# Antibody variants against ribosomal protein uL22

The target is uL22, a protein of the large ribosomal subunit. The site is a mostly helical surface with adjoining loops, where nonpolar and aromatic side chains lie among charged ones. The binder is an antibody Fv.

Target sequence: MEAKAIAKYVRMSPMKVKIVLDLIRGKNVNEAFAILQYTPKDAAVVINKVLKSAVANAENNFNLDGNRLYVSEAYAGQGPTLKRFQPHAQGRAFSIKKRSSHITVIVKERD

Starting design: VH: EVQLVQSGAEVKKPGESLKISCKGSGYTSKFLHIGWVRQMPGKGLEWMGIIFSKVSLTRYSPSFQGQVTISADKSISTAYLQWSSLKASDTAMYYCARPGPGDDDGEIDYYWGQGTLVTVSS VL: QSVLTQPPSVSGAPGQRVTISCTGSSSYIGSSNYVHWYQQLPGTAPKLLIYGNDDRPSGVPDRFSGSKSGTSASLAITGLQSEDEADYYCQSYYAQELTQVFGGGTKLTVL

Folding the sequences together gives this model.
Amino acid sequence: MEAKAIAKYVRMSPMKVKIVLDLIRGKNVNEAFAILQYTPKDAAVVINKVLKSAVANAENNFNLDGNRLYVSEAYAGQGPTLKRFQPHAQGRAFSIKKRSSHITVIVKERD
Amino acid sequence: EVQLVQSGAEVKKPGESLKISCKGSGYTSKFLHIGWVRQMPGKGLEWMGIIFSKVSLTRYSPSFQGQVTISADKSISTAYLQWSSLKASDTAMYYCARPGPGDDDGEIDYYWGQGTLVTVSS
Amino acid sequence: QSVLTQPPSVSGAPGQRVTISCTGSSSYIGSSNYVHWYQQLPGTAPKLLIYGNDDRPSGVPDRFSGSKSGTSASLAITGLQSEDEADYYCQSYYAQELTQVFGGGTKLTVL
Repeated sequence: MEAKAIAKYVRMSPMKVKIVLDLIRGKNVNEAFAILQYTPKDAAVVINKVLKSAVANAENNFNLDGNRLYVSEAYAGQGPTLKRFQPHAQGRAFSIKKRSSHITVIVKERD
Repeated sequence: EVQLVQSGAEVKKPGESLKISCKGSGYTSKFLHIGWVRQMPGKGLEWMGIIFSKVSLTRYSPSFQGQVTISADKSISTAYLQWSSLKASDTAMYYCARPGPGDDDGEIDYYWGQGTLVTVSS
Repeated sequence: QSVLTQPPSVSGAPGQRVTISCTGSSSYIGSSNYVHWYQQLPGTAPKLLIYGNDDRPSGVPDRFSGSKSGTSASLAITGLQSEDEADYYCQSYYAQELTQVFGGGTKLTVL
């Protein structure tokens, strides 16, 4: 039995988010929280909130023991990309992309 | 304002035990993790270990594993560094620090205590 | 001897630029490690200058900057001032294992 939480439309590229998610995948939840609080990146703050939600879902909805939970899945999907045009000194605009992410964390009890 | 306040200087003899403290002042809900750092006289900084009191995890530098005990009492926002049997080579300044991003809201908080001087002499 | 190598000393005249290197193996300075920099004035506790490789905390002047490339990190100080005379430490931490190590320190002398 598993519990999930998702943060949608996070204004960060999936690459930046994935780097931090890779640190916690497979970790016991308590260790994952320590890793996230120790990681000095903005992505860690958002992922910490998602993990808290996944644990709360596990405890509240499925009556699971938070002390036995681990991060079974952690991934970032691509959210909408906003294209912006930036003026250039030669009078031409150049397209820039502002990426976003959908962050998913799933927790399970260990056997 | 957040402060880490350490216990006062100690003068000890080899073989004695010692427990020094680091108290978080100004908040209790943000007392998430405290690291300990040794600085021997005229030497550099050495990371000793860290406690994540909210999740009850402790990690030690290999150089200090089995040499000291790091603990915390969350109810009074206090971390401890403890020796069961002091050596003259334990003479040093000991700092506590709160490294990392800080509280749950993601603010970056890097606080150091004022240091506790421990002198161990025969 | 520290597993992170810093030069024992560096010097510069007021207004000049100096850099302090911090090198180690990929286990200590690699893709899974974050580097912090600290200033320690004589008789005081250390103060954070740079975190997460290249980020400055509020209140640190922008003449201090950090970088990381390969197995090397660097602290740069421009517009050198007499109050910059201090000891400087790099610190690497391996967030996935919740471990840290300090460099041996560098004494900066302002001429």

All structures and effects on binding are computational predictions, not experimental measurements. Antibody residues carry H: for the heavy chain or L: for the light chain, and residues without a prefix belong to the target. Numbering runs sequentially along each chain and follows no antibody scheme. Each design is made from the running best, initially the starting design, and compared with it.

## 1. H:Val55Tyr

H:Val55, in CDR-H2, rests against Asn30. With tyrosine here, the design is expected to be a stronger binder and becomes the running best.

H:Tyr55 keeps the Asn30 contact, extends to Phe33 and Ala34, and hydrogen bonds to Gln37. The ring probably helps by covering more of the helix. H:Lys54 also no longer lies near Lys52, which may ease charge repulsion.

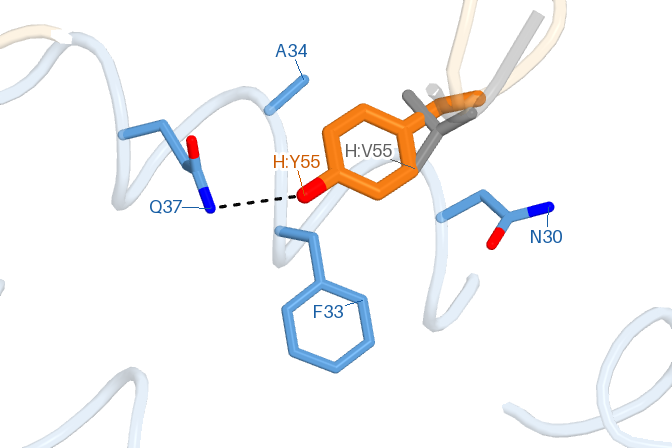
H:Val55Tyr, with the old side chain in gray, the new one in orange, and target residues Asn30, Phe33, Ala34 and Gln37 in blue. In every panel, a dashed line is a polar contact in that particular model; a bond that most other predictions lack is treated as absent in the text.

## 2. L:Leu98Tyr

In CDR-L3, L:Leu98 sits against the nonpolar Ala34 and Ile35. The mutation is predicted to be severely damaging and is dropped.

The variant cannot be placed reliably on the target, so its contacts are unknown. A long, rigid ring with a polar tip may fit this patch poorly.

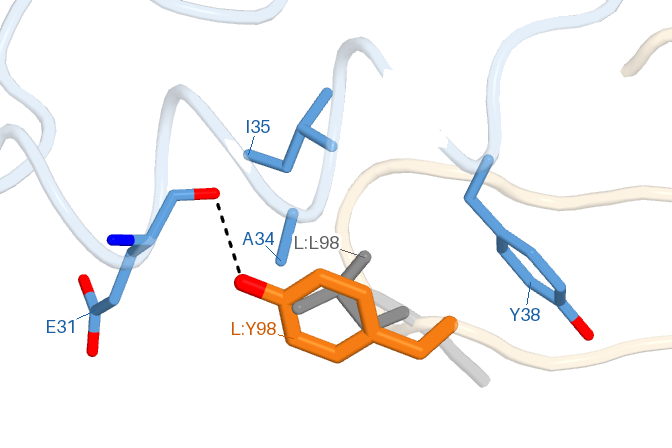
L:Leu98Tyr beside target residues Glu31, Ala34, Ile35 and Tyr38.

## 3. H:Arg98Ile

H:Arg98, at the base of CDR-H3, only grazes Tyr38. The isoleucine variant is expected to be a weaker binder, so arginine stays.

H:Ile98 has no persistent target contact. H:Tyr55 loses its hydrogen bond to Gln37, and H:Pro101 comes away from Gln37 and Tyr38. These indirect losses suggest that arginine helps position the loop.

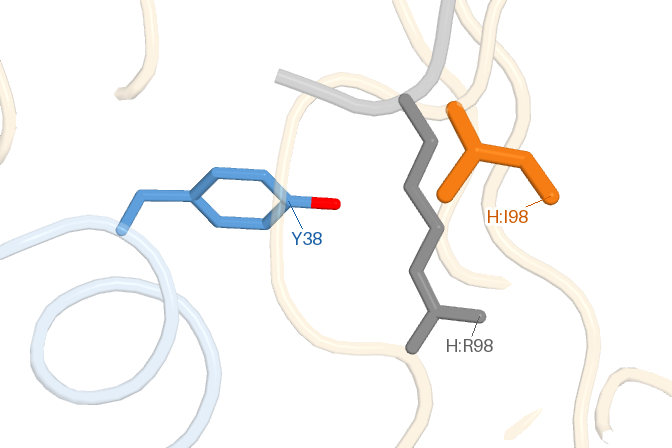
H:Arg98Ile with target residue Tyr38.

## 4. L:Leu98Val

This mutation shortens the CDR-L3 leucine that touches Ala34 and Ile35. It is predicted to be damaging, and the running best stands.

L:Val98 meets Tyr38 instead. The H:Tyr55 hydrogen bond to Gln37 disappears, as do the contacts of H:Leu57 with Glu31 and H:Pro101 with Tyr38. Valine seems too short to replace leucine, whereas tyrosine may be too bulky.

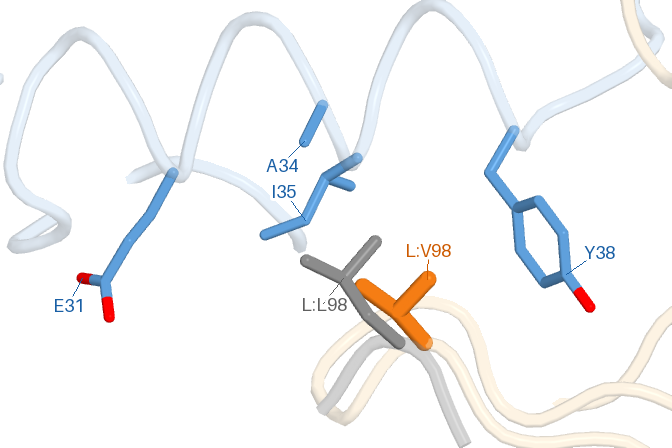
L:Leu98Val with target residues Glu31, Ala34, Ile35 and Tyr38.

## 5. L:Ala95Arg

L:Ala95, in CDR-L3, lies just within reach of Leu23, Ile35 and Thr39. Arginine is expected to make a much weaker binder and is not kept.

No dependable bound structure emerges. Plausibly, a long, charged side chain cannot be accommodated in this largely nonpolar space.

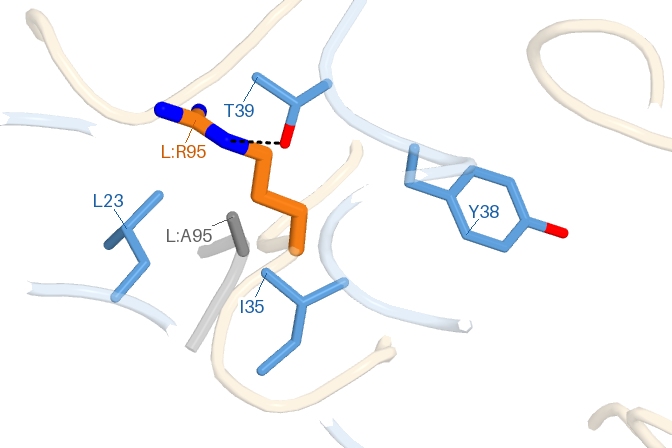
L:Ala95Arg among target residues Leu23, Ile35, Tyr38 and Thr39.

## 6. H:Tyr55Leu

H:Tyr55 covers Asn30, Phe33 and Ala34 and hydrogen bonds to Gln37. Replacing it with leucine is predicted to be damaging, so tyrosine remains.

H:Leu55 still touches Phe33 and Ala34 and makes a backbone hydrogen bond to Asn30. The bond to Gln37 is gone, however, and H:Pro101 leaves Tyr38. Tyrosine's advantage over both valine and leucine probably comes from combining a broad ring with a polar tip.

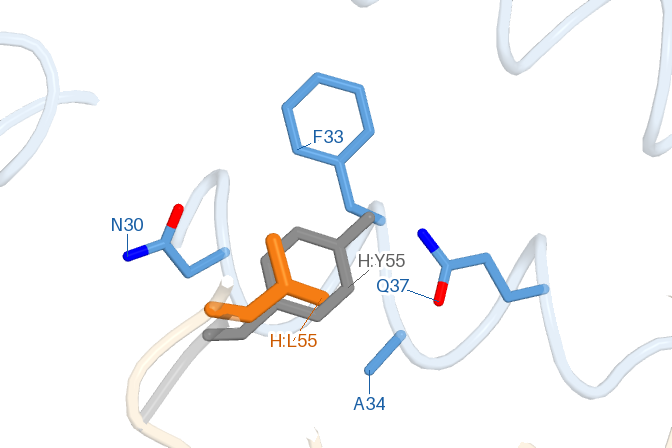
H:Tyr55Leu against target residues Asn30, Phe33, Ala34 and Gln37.

## 7. H:Leu57His/H:Asp103His

H:Leu57 in CDR-H2 leans on Glu31, while H:Asp103 in CDR-H3 brushes Gln37. The double histidine design is expected to be a far weaker binder and is set aside.

Its placement is too uncertain for contacts to explain the result, and neither mutation can be singled out.

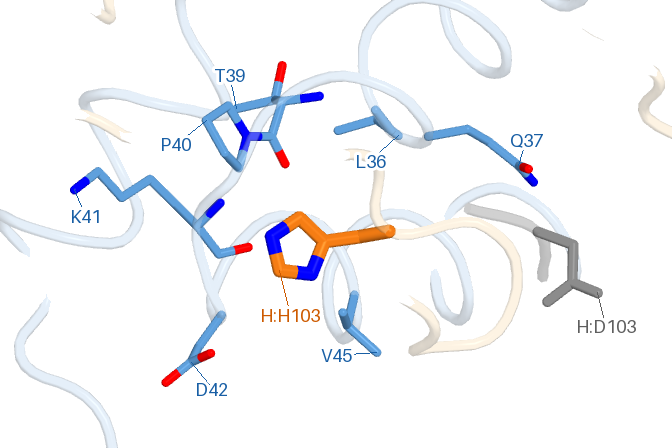
H:Asp103His, with the variant laid onto the earlier design's pose, near target residues Leu36, Gln37, Thr39, Pro40, Lys41, Asp42 and Val45.

## 8. H:Asp103Glu/H:Ile108Tyr

Both positions are in CDR-H3, where H:Asp103 has marginal contact with Gln37 and H:Ile108 has no lasting target contact. The pair is predicted to be tolerated, with no clear gain, and is not carried forward.

Neither new side chain settles on the target, which may explain the neutral result. H:Tyr55 loses its bond to Gln37 and H:Pro101 its contact with Tyr38, so those interactions alone may not be decisive.

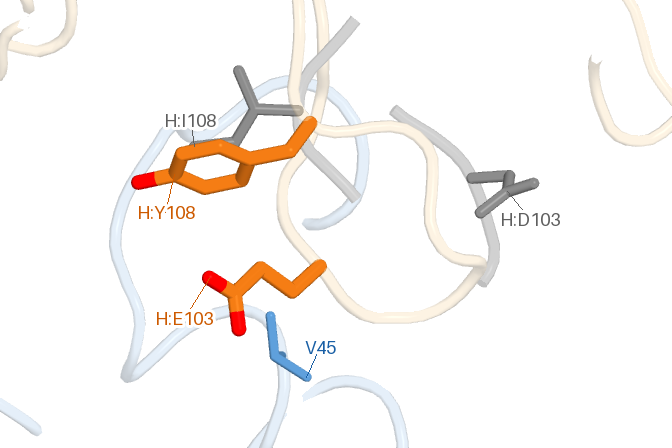
H:Asp103Glu/H:Ile108Tyr and target residue Val45, with the old binder laid onto the new pose.

## 9. L:Tyr34Phe/L:Tyr93Leu

L:Tyr34 in CDR-L1 lies along Thr39, Pro40 and Lys41. L:Tyr93 in CDR-L3 touches Tyr38 and hydrogen bonds to its backbone. Together the mutations are predicted to be advantageous, and both enter the running best.

L:Phe34 retains the loop contacts and adds Leu23. L:Leu93 gives up the hydrogen bond but fits against Tyr38 and Pro40, while L:Tyr51 loses touch with Pro40. A better nonpolar fit may outweigh these losses, though the contribution of each mutation is unknown.

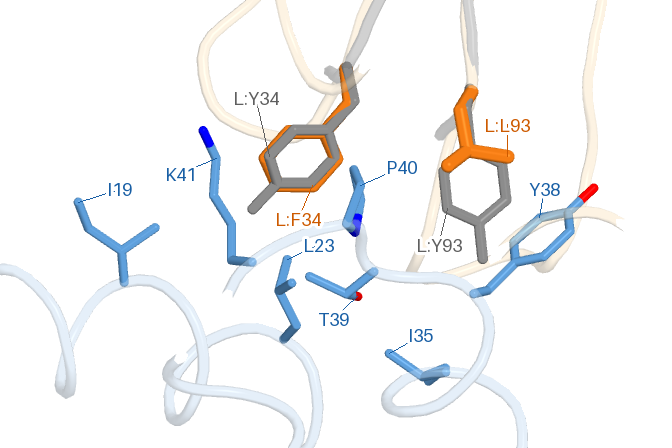
L:Tyr34Phe/L:Tyr93Leu with target residues including Leu23, Tyr38, Thr39, Pro40 and Lys41.

## 10. H:Arg59Asn

H:Arg59, in CDR-H2, forms a salt bridge with Glu31. A weaker binder is expected with asparagine, and arginine is retained.

H:Asn59 makes no stable target contact, and L:Gln100 no longer packs against Tyr38. The likely cost is the salt bridge, for which asparagine has neither the charge nor the reach.

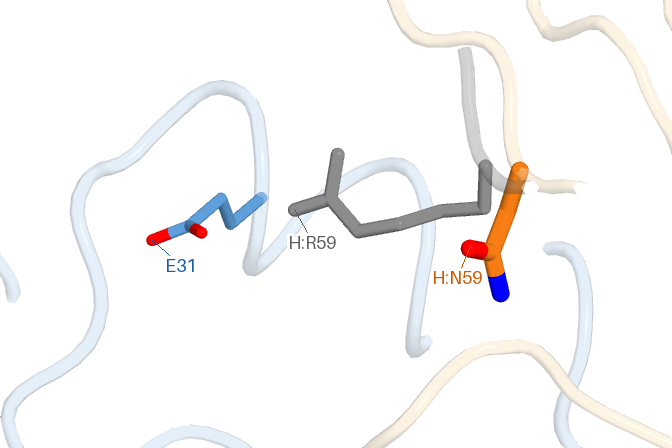
H:Arg59Asn and target residue Glu31.

## 11. H:Phe31His

H:Phe31, in CDR-H1, contacts Gln37. Histidine is predicted to be tolerated, leaving binding about the same, and the running best is unchanged.

H:His31 does not consistently touch the target, which suggests that the phenylalanine contact contributes little.

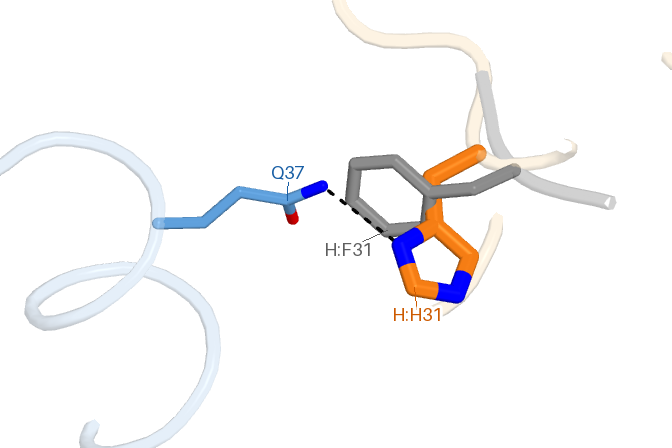
H:Phe31His and target residue Gln37.

## 12. L:Leu93Glu/L:Leu98Trp

In CDR-L3, L:Leu93 touches Tyr38 and Pro40, and L:Leu98 touches Ala34, Ile35 and Tyr38. Changing both is predicted to be highly damaging, so the leucines stay.

L:Glu93 keeps Tyr38 but loses Pro40. L:Trp98 holds the leucine's contacts and extends to Glu31. The H:Arg59 salt bridge to Glu31 breaks, as does a backbone hydrogen bond from L:Gln96 to Lys27. Tryptophan may crowd out the salt bridge, and glutamate may be costly in nonpolar surroundings, but this design cannot separate the effects.

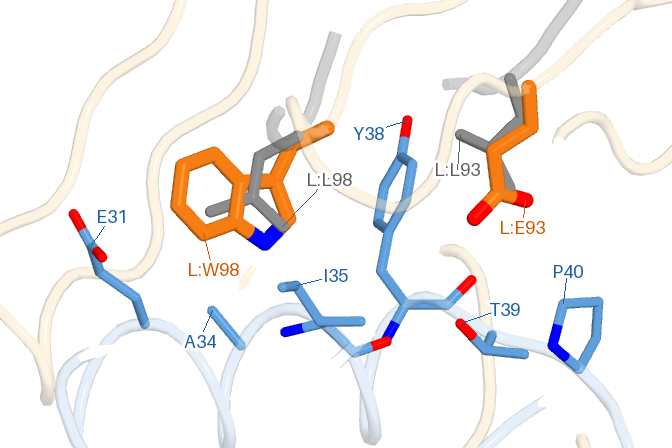
L:Leu93Glu/L:Leu98Trp with target residues Glu31, Ala34, Ile35, Tyr38, Thr39 and Pro40.

## 13. L:Gln100Ser

L:Gln100, in CDR-L3, presses against Tyr38 and hydrogen bonds to it. The serine design is expected to be a stronger binder and takes over as the running best.

L:Ser100 scarcely reaches Tyr38. H:Pro101 trades Gln37 for Val45, and L:Glu97 loses its salt bridge with Lys27. These contacts do not readily explain the gain, although a smaller side chain might let Tyr38 settle more comfortably between the chains.

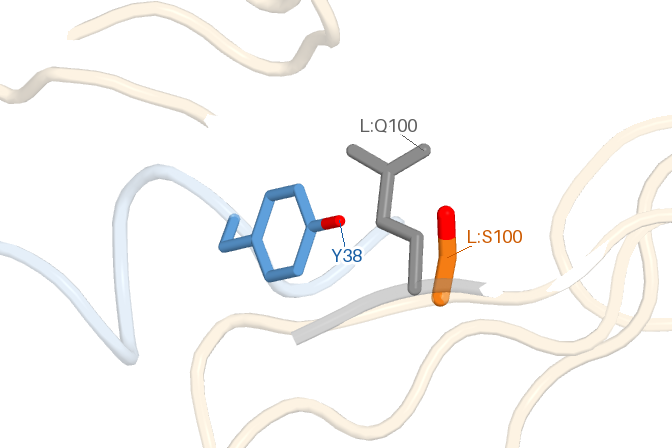
L:Gln100Ser next to target residue Tyr38.

## 14. H:Pro101Trp

H:Pro101, in CDR-H3, now rests on Val45. Tryptophan is predicted to be tolerated, without clear benefit, so proline is kept.

H:Trp101 lies against Thr39 and Pro40, and its backbone hydrogen bonds to that of Gln37. The new interactions appear to be worth about as much as the old.

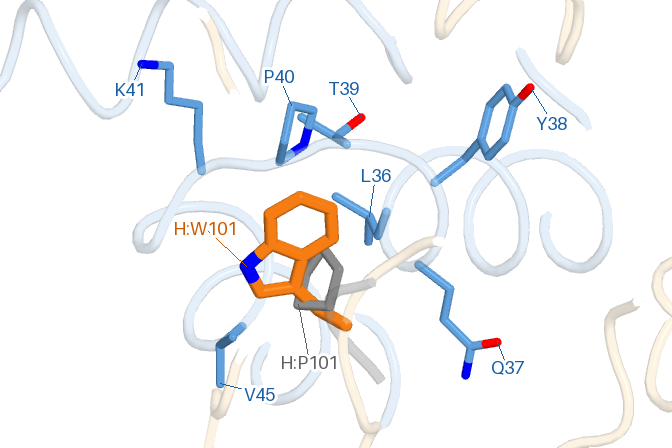
H:Pro101Trp with target residues Leu36 through Lys41 and Val45.

## What uL22 wants from a binder

The overall best is design 13, which carries H:Val55Tyr/L:Tyr34Phe/L:Tyr93Leu/L:Gln100Ser. It is expected to be a much stronger binder than the starting design, and its interface is modelled with confidence.

Final sequence: VH: EVQLVQSGAEVKKPGESLKISCKGSGYTSKFLHIGWVRQMPGKGLEWMGIIFSKYSLTRYSPSFQGQVTISADKSISTAYLQWSSLKASDTAMYYCARPGPGDDDGEIDYYWGQGTLVTVSS VL: QSVLTQPPSVSGAPGQRVTISCTGSSSYIGSSNFVHWYQQLPGTAPKLLIYGNDDRPSGVPDRFSGSKSGTSASLAITGLQSEDEADYYCQSLYAQELTSVFGGGTKLTVL

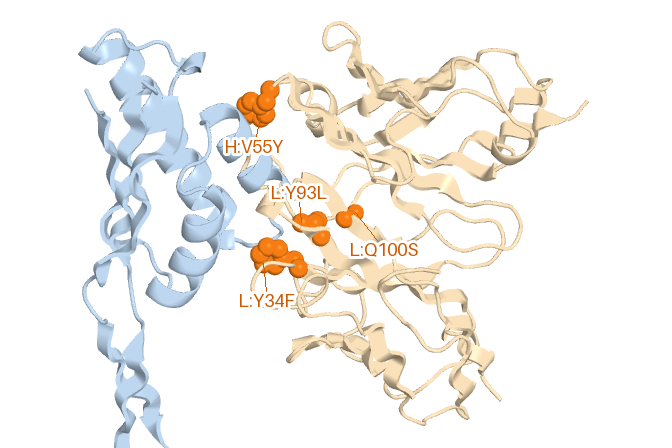
The whole final complex, with the target in pale blue, the binder in pale orange, and side chains that differ from the start as orange spheres.

The predictions favor a largely nonpolar cradle for Tyr38, formed by H:Ile50, H:Phe52, H:Pro99, L:Leu93 and L:Leu98, with a backbone hydrogen bond from L:Thr99. Beside it, the small L:Ser100 is preferred to glutamine. Along the helix, they favor tyrosine at H:55, spanning Asn30 to Gln37, and a medium-sized aliphatic side chain at L:98, against Ala34 and Ile35. L:Phe34 covers Leu23 and the loop from Thr39 to Lys41, and together with L:Leu93 it is preferred to the original tyrosines.

Complementary charges surround this core. H:Arg59 opposite Glu31 has the most direct support. The final model also pairs H:Asp103 with Lys52, and L:Asp54 and L:Asp55 with Lys41, though no design isolates their value. H:31 and H:101 accept the replacements tried, as do H:103 and H:108 when changed together to glutamate and tyrosine.

The predictions argue against valine or tyrosine at L:98, arginine at L:95, valine or leucine at H:55, and a short neutral residue at H:59. They also disfavor the pairs H:Leu57His/H:Asp103His and L:Leu93Glu/L:Leu98Trp. H:Arg98 is best left in place, since it may support the interface while hardly touching the target.